# Replacements in a minibinder for an anti-sigma regulatory factor

The target is an anti-sigma regulatory factor (Ser/Thr protein kinase) from Actinomadura, possibly one domain of it.

Target sequence: MITTPDCLLLSMLASKAAPGLARTLTRARLHKWDCAHISDDAFLIASELITNAVAATPGEEIRYQCSRDVAGVLIAVWDASTVSPQPRPLVELTLDTLDVSEEHWDDNGGRGLPIVTALAAECGYSSDPTGGKWVWARLKP

Starting binder, the first parent sequence: LIFFFNFNDDDDDEERFKKFFRQFSSTMDPDSLSELYRIYESALRNDNTELLQDLIYYLIYEA

Here is the predicted structure of the unmutated complex.
Amino acid sequence: MITTPDCLLLSMLASKAAPGLARTLTRARLHKWDCAHISDDAFLIASELITNAVAATPGEEIRYQCSRDVAGVLIAVWDASTVSPQPRPLVELTLDTLDVSEEHWDDNGGRGLPIVTALAAECGYSSDPTGGKWVWARLKP
Amino acid sequence: LIFFFNFNDDDDDEERFKKFFRQFSSTMDPDSLSELYRIYESALRNDNTELLQDLIYYLIYEA
Repeated sequence: MITTPDCLLLSMLASKAAPGLARTLTRARLHKWDCAHISDDAFLIASELITNAVAATPGEEIRYQCSRDVAGVLIAVWDASTVSPQPRPLVELTLDTLDVSEEHWDDNGGRGLPIVTALAAECGYSSDPTGGKWVWARLKP
Repeated sequence: LIFFFNFNDDDDDEERFKKFFRQFSSTMDPDSLSELYRIYESALRNDNTELLQDLIYYLIYEA
């Protein structure tokens, strides 16, 4: 998938520069979409998701998506790691606590995940069948 | 904007890009400028017009 009028998609190296670049380009998109009022929440979410991806796969490719649809603004980050987005299992996310449809997490722990859970209307993660994982959050403008 | 983009001279092109962008944003660190150039060059190679427009908005709002 490539960048379109409703979807910013970036491929970046997992470095200290990645959060700032994503934030800057996301600001441009939110302004273009007349959604500047959610910028602070979007920036906090994007920073936490990217920082986790950089920590999981330092120096490797990560992918950042900021997209708009009828459900709101989606922020998602891909990295090549197949490990759960929880650095520690502080949230007891087990098969017993998961919905049968899609993997979601309500965060009671982790380094940046409480902020994402507090700000997002919903959030979750999914494995990519071709490798890696997406961690995502949705904001309502 | 496309005058940074006439580009058979690859070494000059990255440095030219960095020099131009620093006119507008002196706070961006060298690693960020290098990564921004890679994104820009990839967008050019793939005719990714929307990402190029994002980069133009970046210059307007962050520079």

Every structure and every binding effect described here is a computed prediction; nothing was measured.

## p.Asn48Tyr with p.Asp54Glu

This mutant puts an aromatic ring in the loop before helix 4 and lengthens an acid within that helix. Does it score above or below the parent sequence?

Result: It scores below, so the parent sequence stays. Neither protein has a trustworthy predicted pose, so contacts cannot explain the drop. Asp54Glu keeps the negative charge and Asn48Tyr adds much more bulk, but the pair cannot be separated.

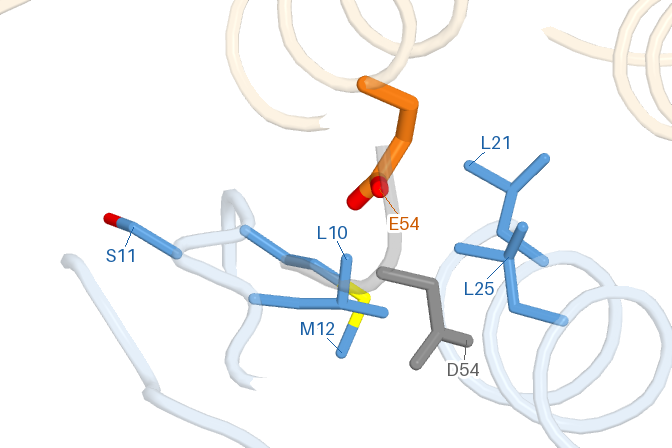
Close-up of p.Asp54Glu near target Leu10, Ser11, Met12, Leu21 and Leu25, with the old side chain gray, the new one orange and the target's residues blue. Here and below, any dashes link polar atoms that lie close in one sampled model; the text follows the consensus of the predictions, so the two can differ.

## p.Tyr58Trp

Tyr58 lies in helix 4. What happens when its ring is exchanged for the larger one of tryptophan?

Result: The mutant is predicted to bind more weakly, and the parent sequence is kept. The modelled pose is too uncertain to show what either ring touches. The extra size may be unwelcome, though that is only an inference.

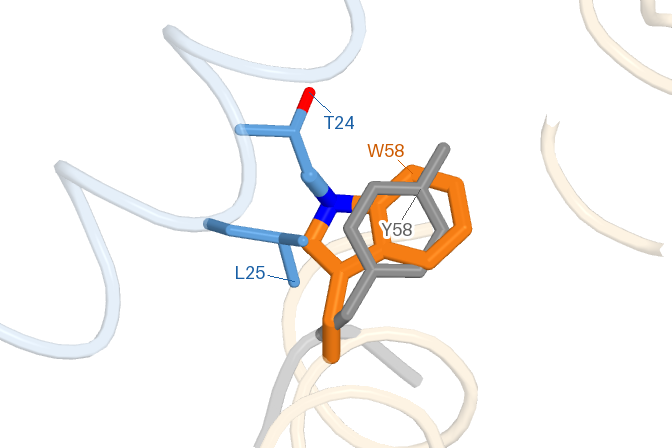
Close-up of p.Tyr58Trp, with target Thr24 and Leu25.

## p.Asp54Leu

Here the acid at helix 4 position 54 becomes a greasy leucine. Does losing the charge matter?

Result: Hardly, as the mutant scores level with the parent sequence, which remains in place. With no reliable placement on the target, the contacts do not say why. The charge may simply have had no settled partner in this model.

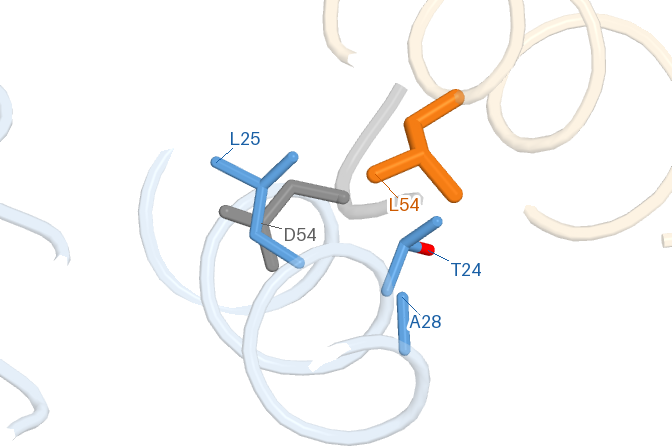
Close-up of p.Asp54Leu, with target Thr24, Leu25 and Ala28.

## p.Asp54Leu with p.Glu62Asn

The same leucine returns, now with a second helix 4 acid, Glu62, turned into neutral asparagine. Is the pair stronger or weaker than the parent sequence?

Result: It is expected to be a weaker binder and is not carried forward. Since Asp54Leu alone changes little, the loss appears to come with Glu62Asn, at least beside Leu54. Removing a negative charge could be the cause, but no dependable contact confirms it.

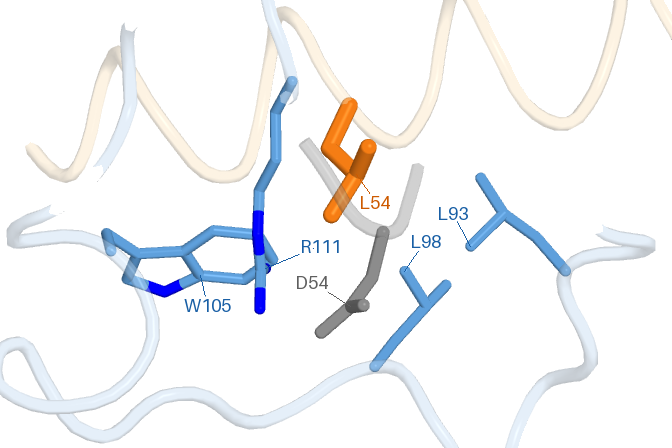
Close-up of p.Asp54Leu, with target Leu93, Leu98, Trp105 and Arg111.

## p.Leu51Phe

Leu51 sits near the start of helix 4. Could a flat aromatic ring serve as well as the leucine?

Result: The replacement is predicted to impair binding, so leucine stays in the parent sequence. Both side chains are greasy, which makes the bulkier shape of phenylalanine a plausible culprit. The pose is too unsure to test the idea.

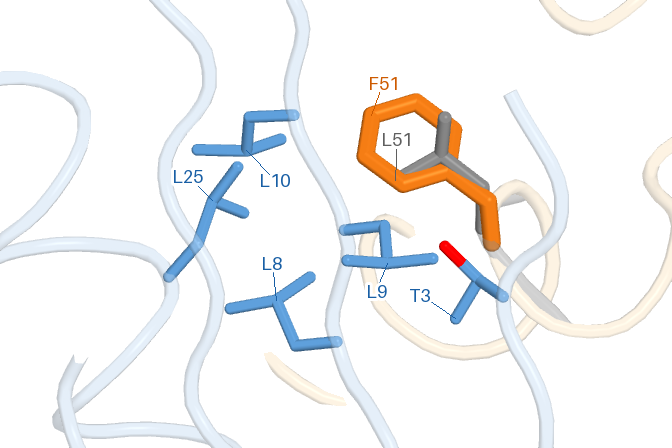
Close-up of p.Leu51Phe, with target Thr3, Leu8, Leu9, Leu10 and Leu25.

## p.Tyr57Asp with p.Glu62Asp

Two helix 4 positions change: an aromatic residue becomes an acid, and an existing acid becomes shorter. How does the mutant compare?

Result: It scores below the parent sequence, which is retained. Tyr57Asp is the more drastic chemical change, trading a large ring for a small charge. That does not prove it is responsible, and no firm contacts are available for either position.

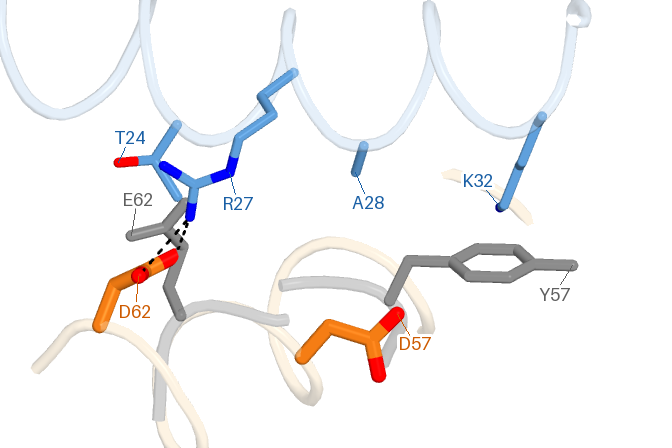
Close-up of p.Tyr57Asp and p.Glu62Asp, with target Thr24, Arg27, Ala28 and Lys32.

## p.Leu51Arg with p.Tyr61Met

This mutant gives helix 4 a positive charge at position 51 and a flexible, greasy side chain at position 61. Is affinity expected to rise or fall?

Result: The pair is expected to reduce affinity, and the parent sequence is unchanged. Swapping a greasy leucine for a charged arginine may be costly, but Tyr61Met came along with it. Without a settled pose, the two effects remain tangled.

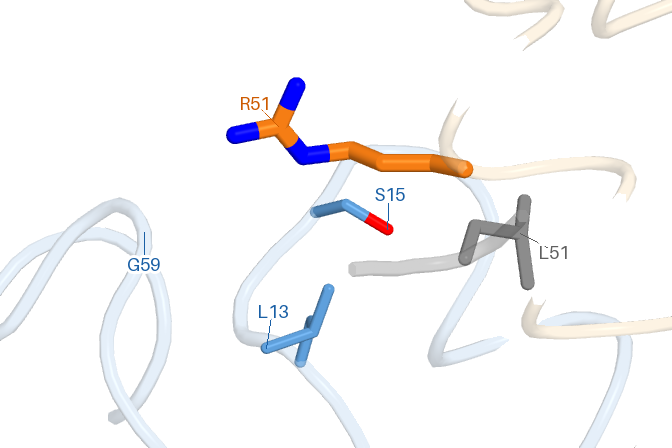
Close-up of p.Leu51Arg, with target Leu13, Ser15 and Gly59.

## p.Glu35Ala with p.Glu50Gly

Glu35 in helix 3 is cut back to alanine, and Glu50 at the start of helix 4 to glycine. Can the binder spare both acids?

Result: Not together, since the mutant is predicted to bind more weakly than the parent sequence, which stays. Two negative charges disappear, and glycine tends to loosen a helix. Either could contribute, but the uncertain model does not choose between them.

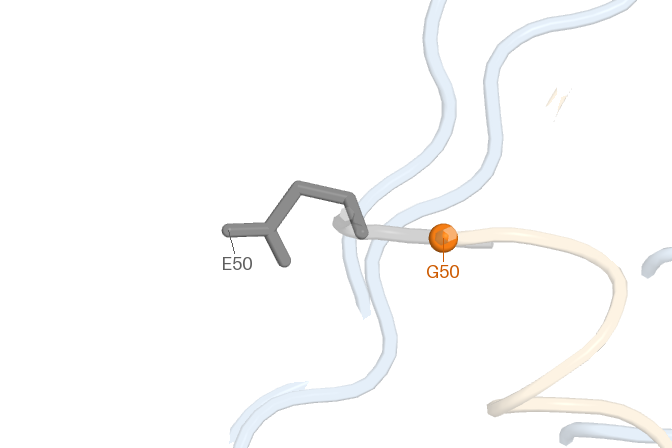
Close-up of p.Glu50Gly, with no target residue close enough to be drawn.

## p.Leu36Phe with p.Tyr58Leu

An aromatic ring enters helix 3 at position 36 while another leaves helix 4 at position 58. Where does the mutant land?

Result: It scores about the same as the parent sequence, and nothing is carried forward. Both positions stay largely greasy, which may be why little changes. Two opposing effects could also cancel, and the contacts are too poorly defined to tell.

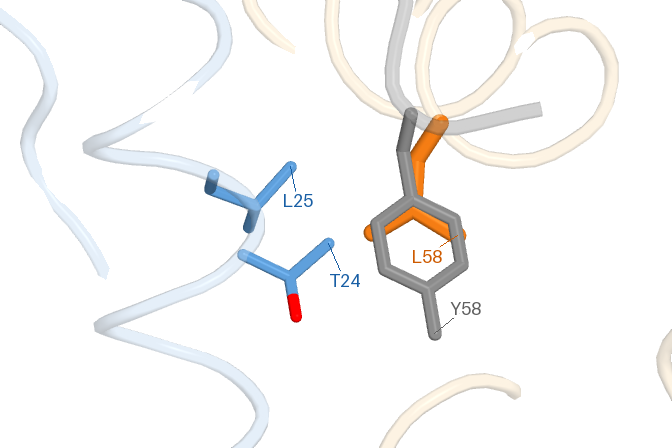
Close-up of p.Tyr58Leu, with target Thr24 and Leu25.

## p.Asp31Gly with p.Asp54Asn

Both replacements remove a negative charge, one at the start of helix 3 and one in helix 4. Does the binder gain or lose?

Result: It loses, scoring below the parent sequence, which is kept. Asp54Leu alone was tolerated, so lost charge at position 54 is not an obvious explanation. Asp31Gly may matter more, but the pair leaves this open.

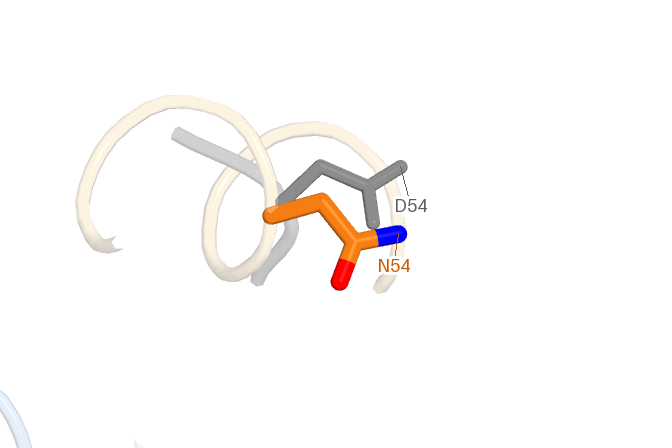
Close-up of p.Asp54Asn, with no target residue close enough to be drawn.

## p.Arg38Tyr

Arg38 lies in the middle of helix 3. What does exchanging its long positive side chain for an aromatic ring with a hydroxyl do?

Result: The mutant is predicted to bind far more tightly, and it becomes the new parent sequence. The old arginine had no reliable pose. Tyr38 is now modelled against target Ser11, Met12, Leu13 and Glu61, with a hydrogen bond to Glu61. A side chain both greasy and polar probably suits this mixed patch.

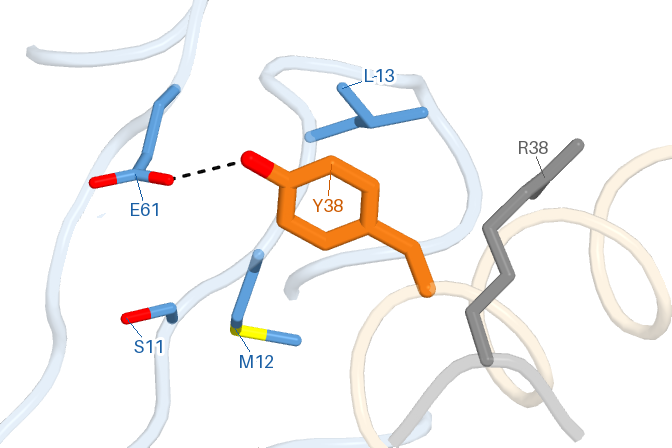
Close-up of p.Arg38Tyr, with target Ser11, Met12, Leu13 and Glu61.

## p.Glu35Asn with p.Ile39Met

Working from the Tyr38 parent sequence, this mutant swaps an acid for a neutral amide and a branched greasy side chain for a flexible one, both in helix 3. Better or worse?

Result: It scores above the parent sequence and replaces it. Asn35 keeps Glu35's hydrogen bonds to target Ser15 and the backbone of Leu13, but gives up contacts with Met12, Ala17 and Ala18. Met39 keeps Met12 and Leu21 and adds Leu10 and Leu25. Its longer reach may help, though the pair shares the credit. Unchanged Asp31 also gains hydrogen bonds, to Ser15 and to the backbone of Lys16 and Ala17.

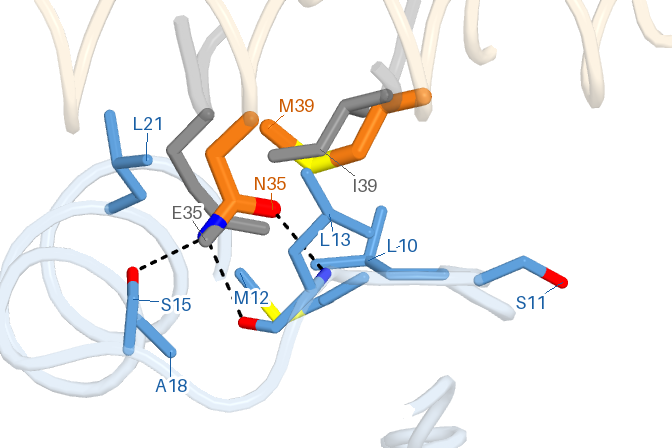
Close-up of p.Glu35Asn and p.Ile39Met, with target Leu10, Ser11, Met12, Leu13, Ser15, Ala18 and Leu21.

## p.Asp54Glu with p.Ile60Tyr

Helix 4 now receives a longer acid at position 54 and an aromatic ring at position 60. Is binding predicted to improve?

Result: No, the mutant is expected to be a weaker binder, and the parent sequence stands. Asp54 forms salt bridges with target Arg29 and Lys32, whereas Glu54 keeps only the one to Arg29. Binder Glu62 also loses its salt bridge with Arg27. Fewer charge pairs may explain the drop, although Ile60Tyr, which has no steady target contact, could play a part.

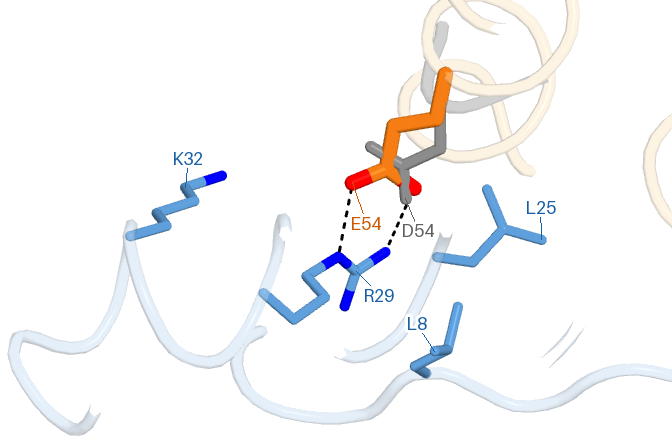
Close-up of p.Asp54Glu, with target Leu8, Leu25, Arg29 and Lys32.

## p.Leu51Arg

The arginine at position 51 is now tried by itself. How much does it change the prediction?

Result: A great deal, as the mutant scores far below the parent sequence and is set aside. Leu51 rests against target Leu10. Arg51 still touches Leu10 and even gains a hydrogen bond to the backbone of Leu9. The likely problem is a charge placed in greasy surroundings, which one new hydrogen bond does not repay.

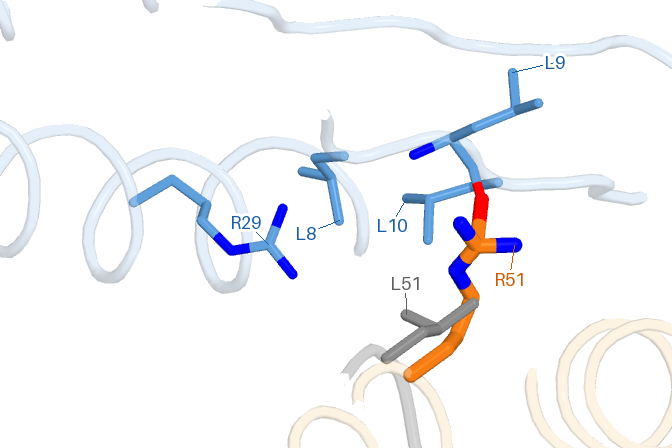
Close-up of p.Leu51Arg, with target Leu8, Leu9, Leu10 and Arg29.

## p.Ser32Val with p.Asn48Asp

A small polar residue near the start of helix 3 becomes greasy, and a neutral loop residue becomes acidic. What is the combined effect?

Result: The pair is predicted to improve binding and enters the parent sequence. Ser32 makes only slight contact with target Ala17 and Leu21, while Val32 presses firmly against Leu21, a sensible match of greasy surfaces. Residue 48 grazes Leu9 before and after. Valine thus offers the clearer explanation, but the replacements were not separated.

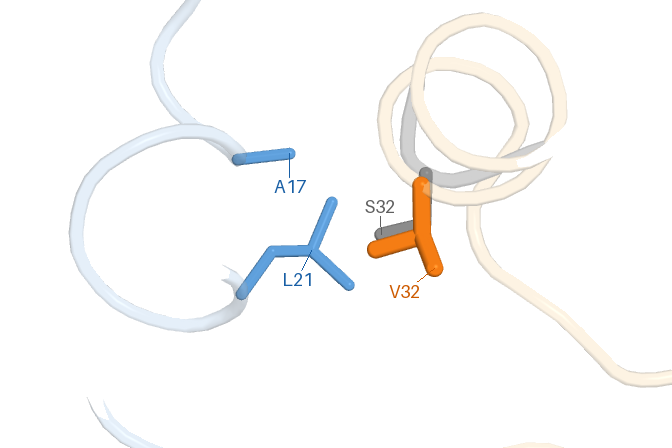
Close-up of p.Ser32Val, with target Ala17 and Leu21.

## p.Met28Phe

Met28 sits in the loop leading to helix 3. Would a rigid aromatic ring be an advantage there?

Result: The mutant is predicted to bind more weakly, so methionine remains in the parent sequence. Neither side chain has a lasting contact with the target. Asn35 loses its contact with target Met12, which hints at an indirect effect without proving one.

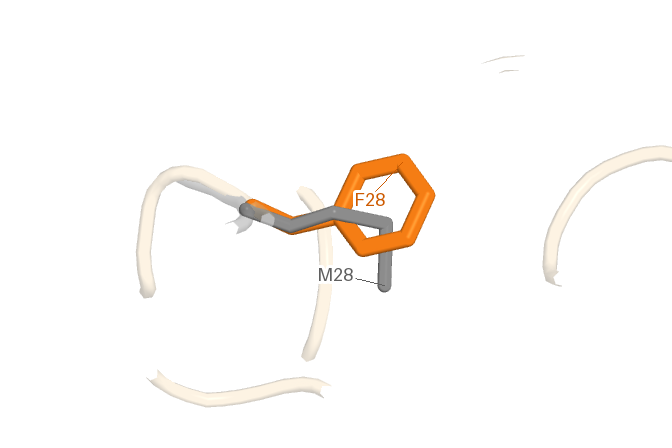
Close-up of p.Met28Phe, with no target residue close enough to be drawn.

## p.Gln23Arg with p.Ser34Ala

One replacement adds a positive charge in helix 2; the other removes a hydroxyl in helix 3. Does the score move?

Result: Barely, and the parent sequence is retained. Position 23 has no steady target contact with either residue, and position 34 only grazes target Leu13 in both versions. An unchanged interface fits an unchanged score.

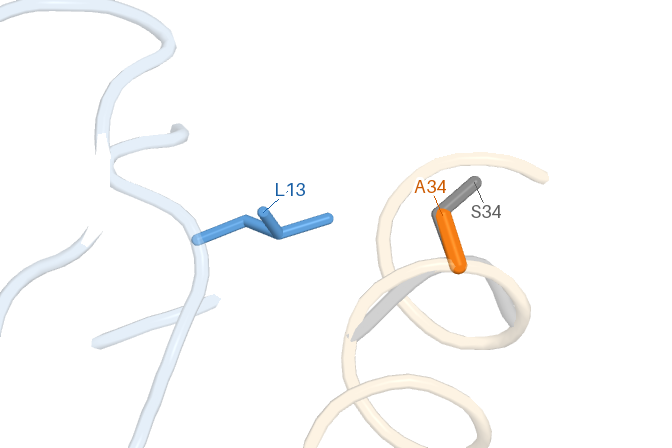
Close-up of p.Ser34Ala, with target Leu13.

## p.Glu41Ile

Glu41 lies near the end of helix 3. What follows when this acid becomes a branched, greasy residue?

Result: The mutant scores below the parent sequence and is not adopted. Position 41 has no steady target contact either way. Nearby, Ser42 loses its hydrogen bond to target Ser11 and Asn35 loses Met12, while Asp31 gains a hydrogen bond to the backbone of Ala17. The harm therefore looks indirect.

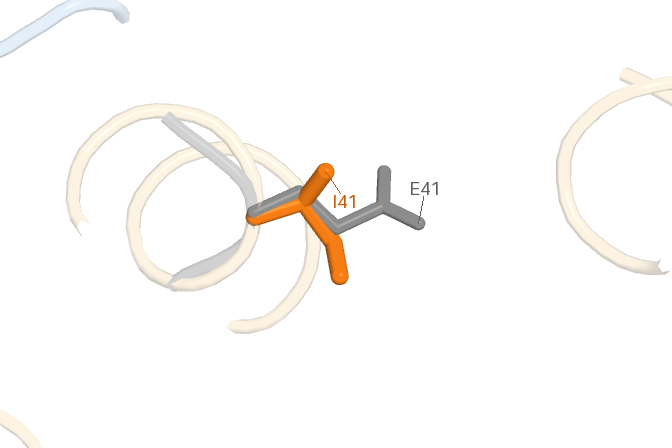
Close-up of p.Glu41Ile, with no target residue close enough to be drawn.

## The best design

The best design carries Val32, Asn35, Tyr38, Met39 and Asp48, and is predicted to bind far more tightly than the starting binder.

Final binder: LIFFFNFNDDDDDEERFKKFFRQFSSTMDPDVLSNLYYMYESALRNDDTELLQDLIYYLIYEA

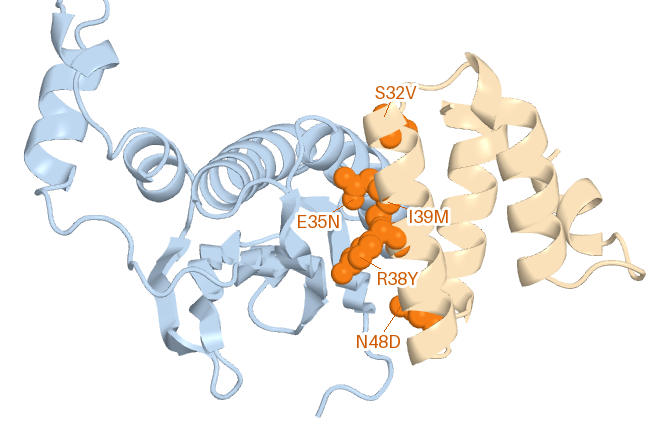
The whole final complex, with the target pale blue, the binder pale orange and the side chains that differ from the start shown as orange spheres.

## What this target wants from a binder

The predictions favor a helix 3 that meets target Leu10 to Leu13 and Leu21 with mostly greasy side chains. Position 38 suits tyrosine, which also reaches Glu61. Methionine at 39 and valine at 32 fit the greasy surface, though each arrived with a partner. Asparagine at 35 supplies hydrogen bonds to Ser15 and the backbone of Leu13.

In helix 4, position 51 wants leucine against target Leu10: phenylalanine scores worse, and arginine alone far worse. Acids at 50 and 54 face the positive Arg29 and Lys32. Aspartate at 54 is a reasonable choice, but leucine there cost little in the starting binder, so the need for charge is unproven. Tyrosine at 58 meets Leu21 and Thr24, and tryptophan is best avoided. Glu62 also seems worth keeping.

Finally, the predictions advise care even away from the contacts, since replacements at 28 and 41 score worse without touching the target steadily.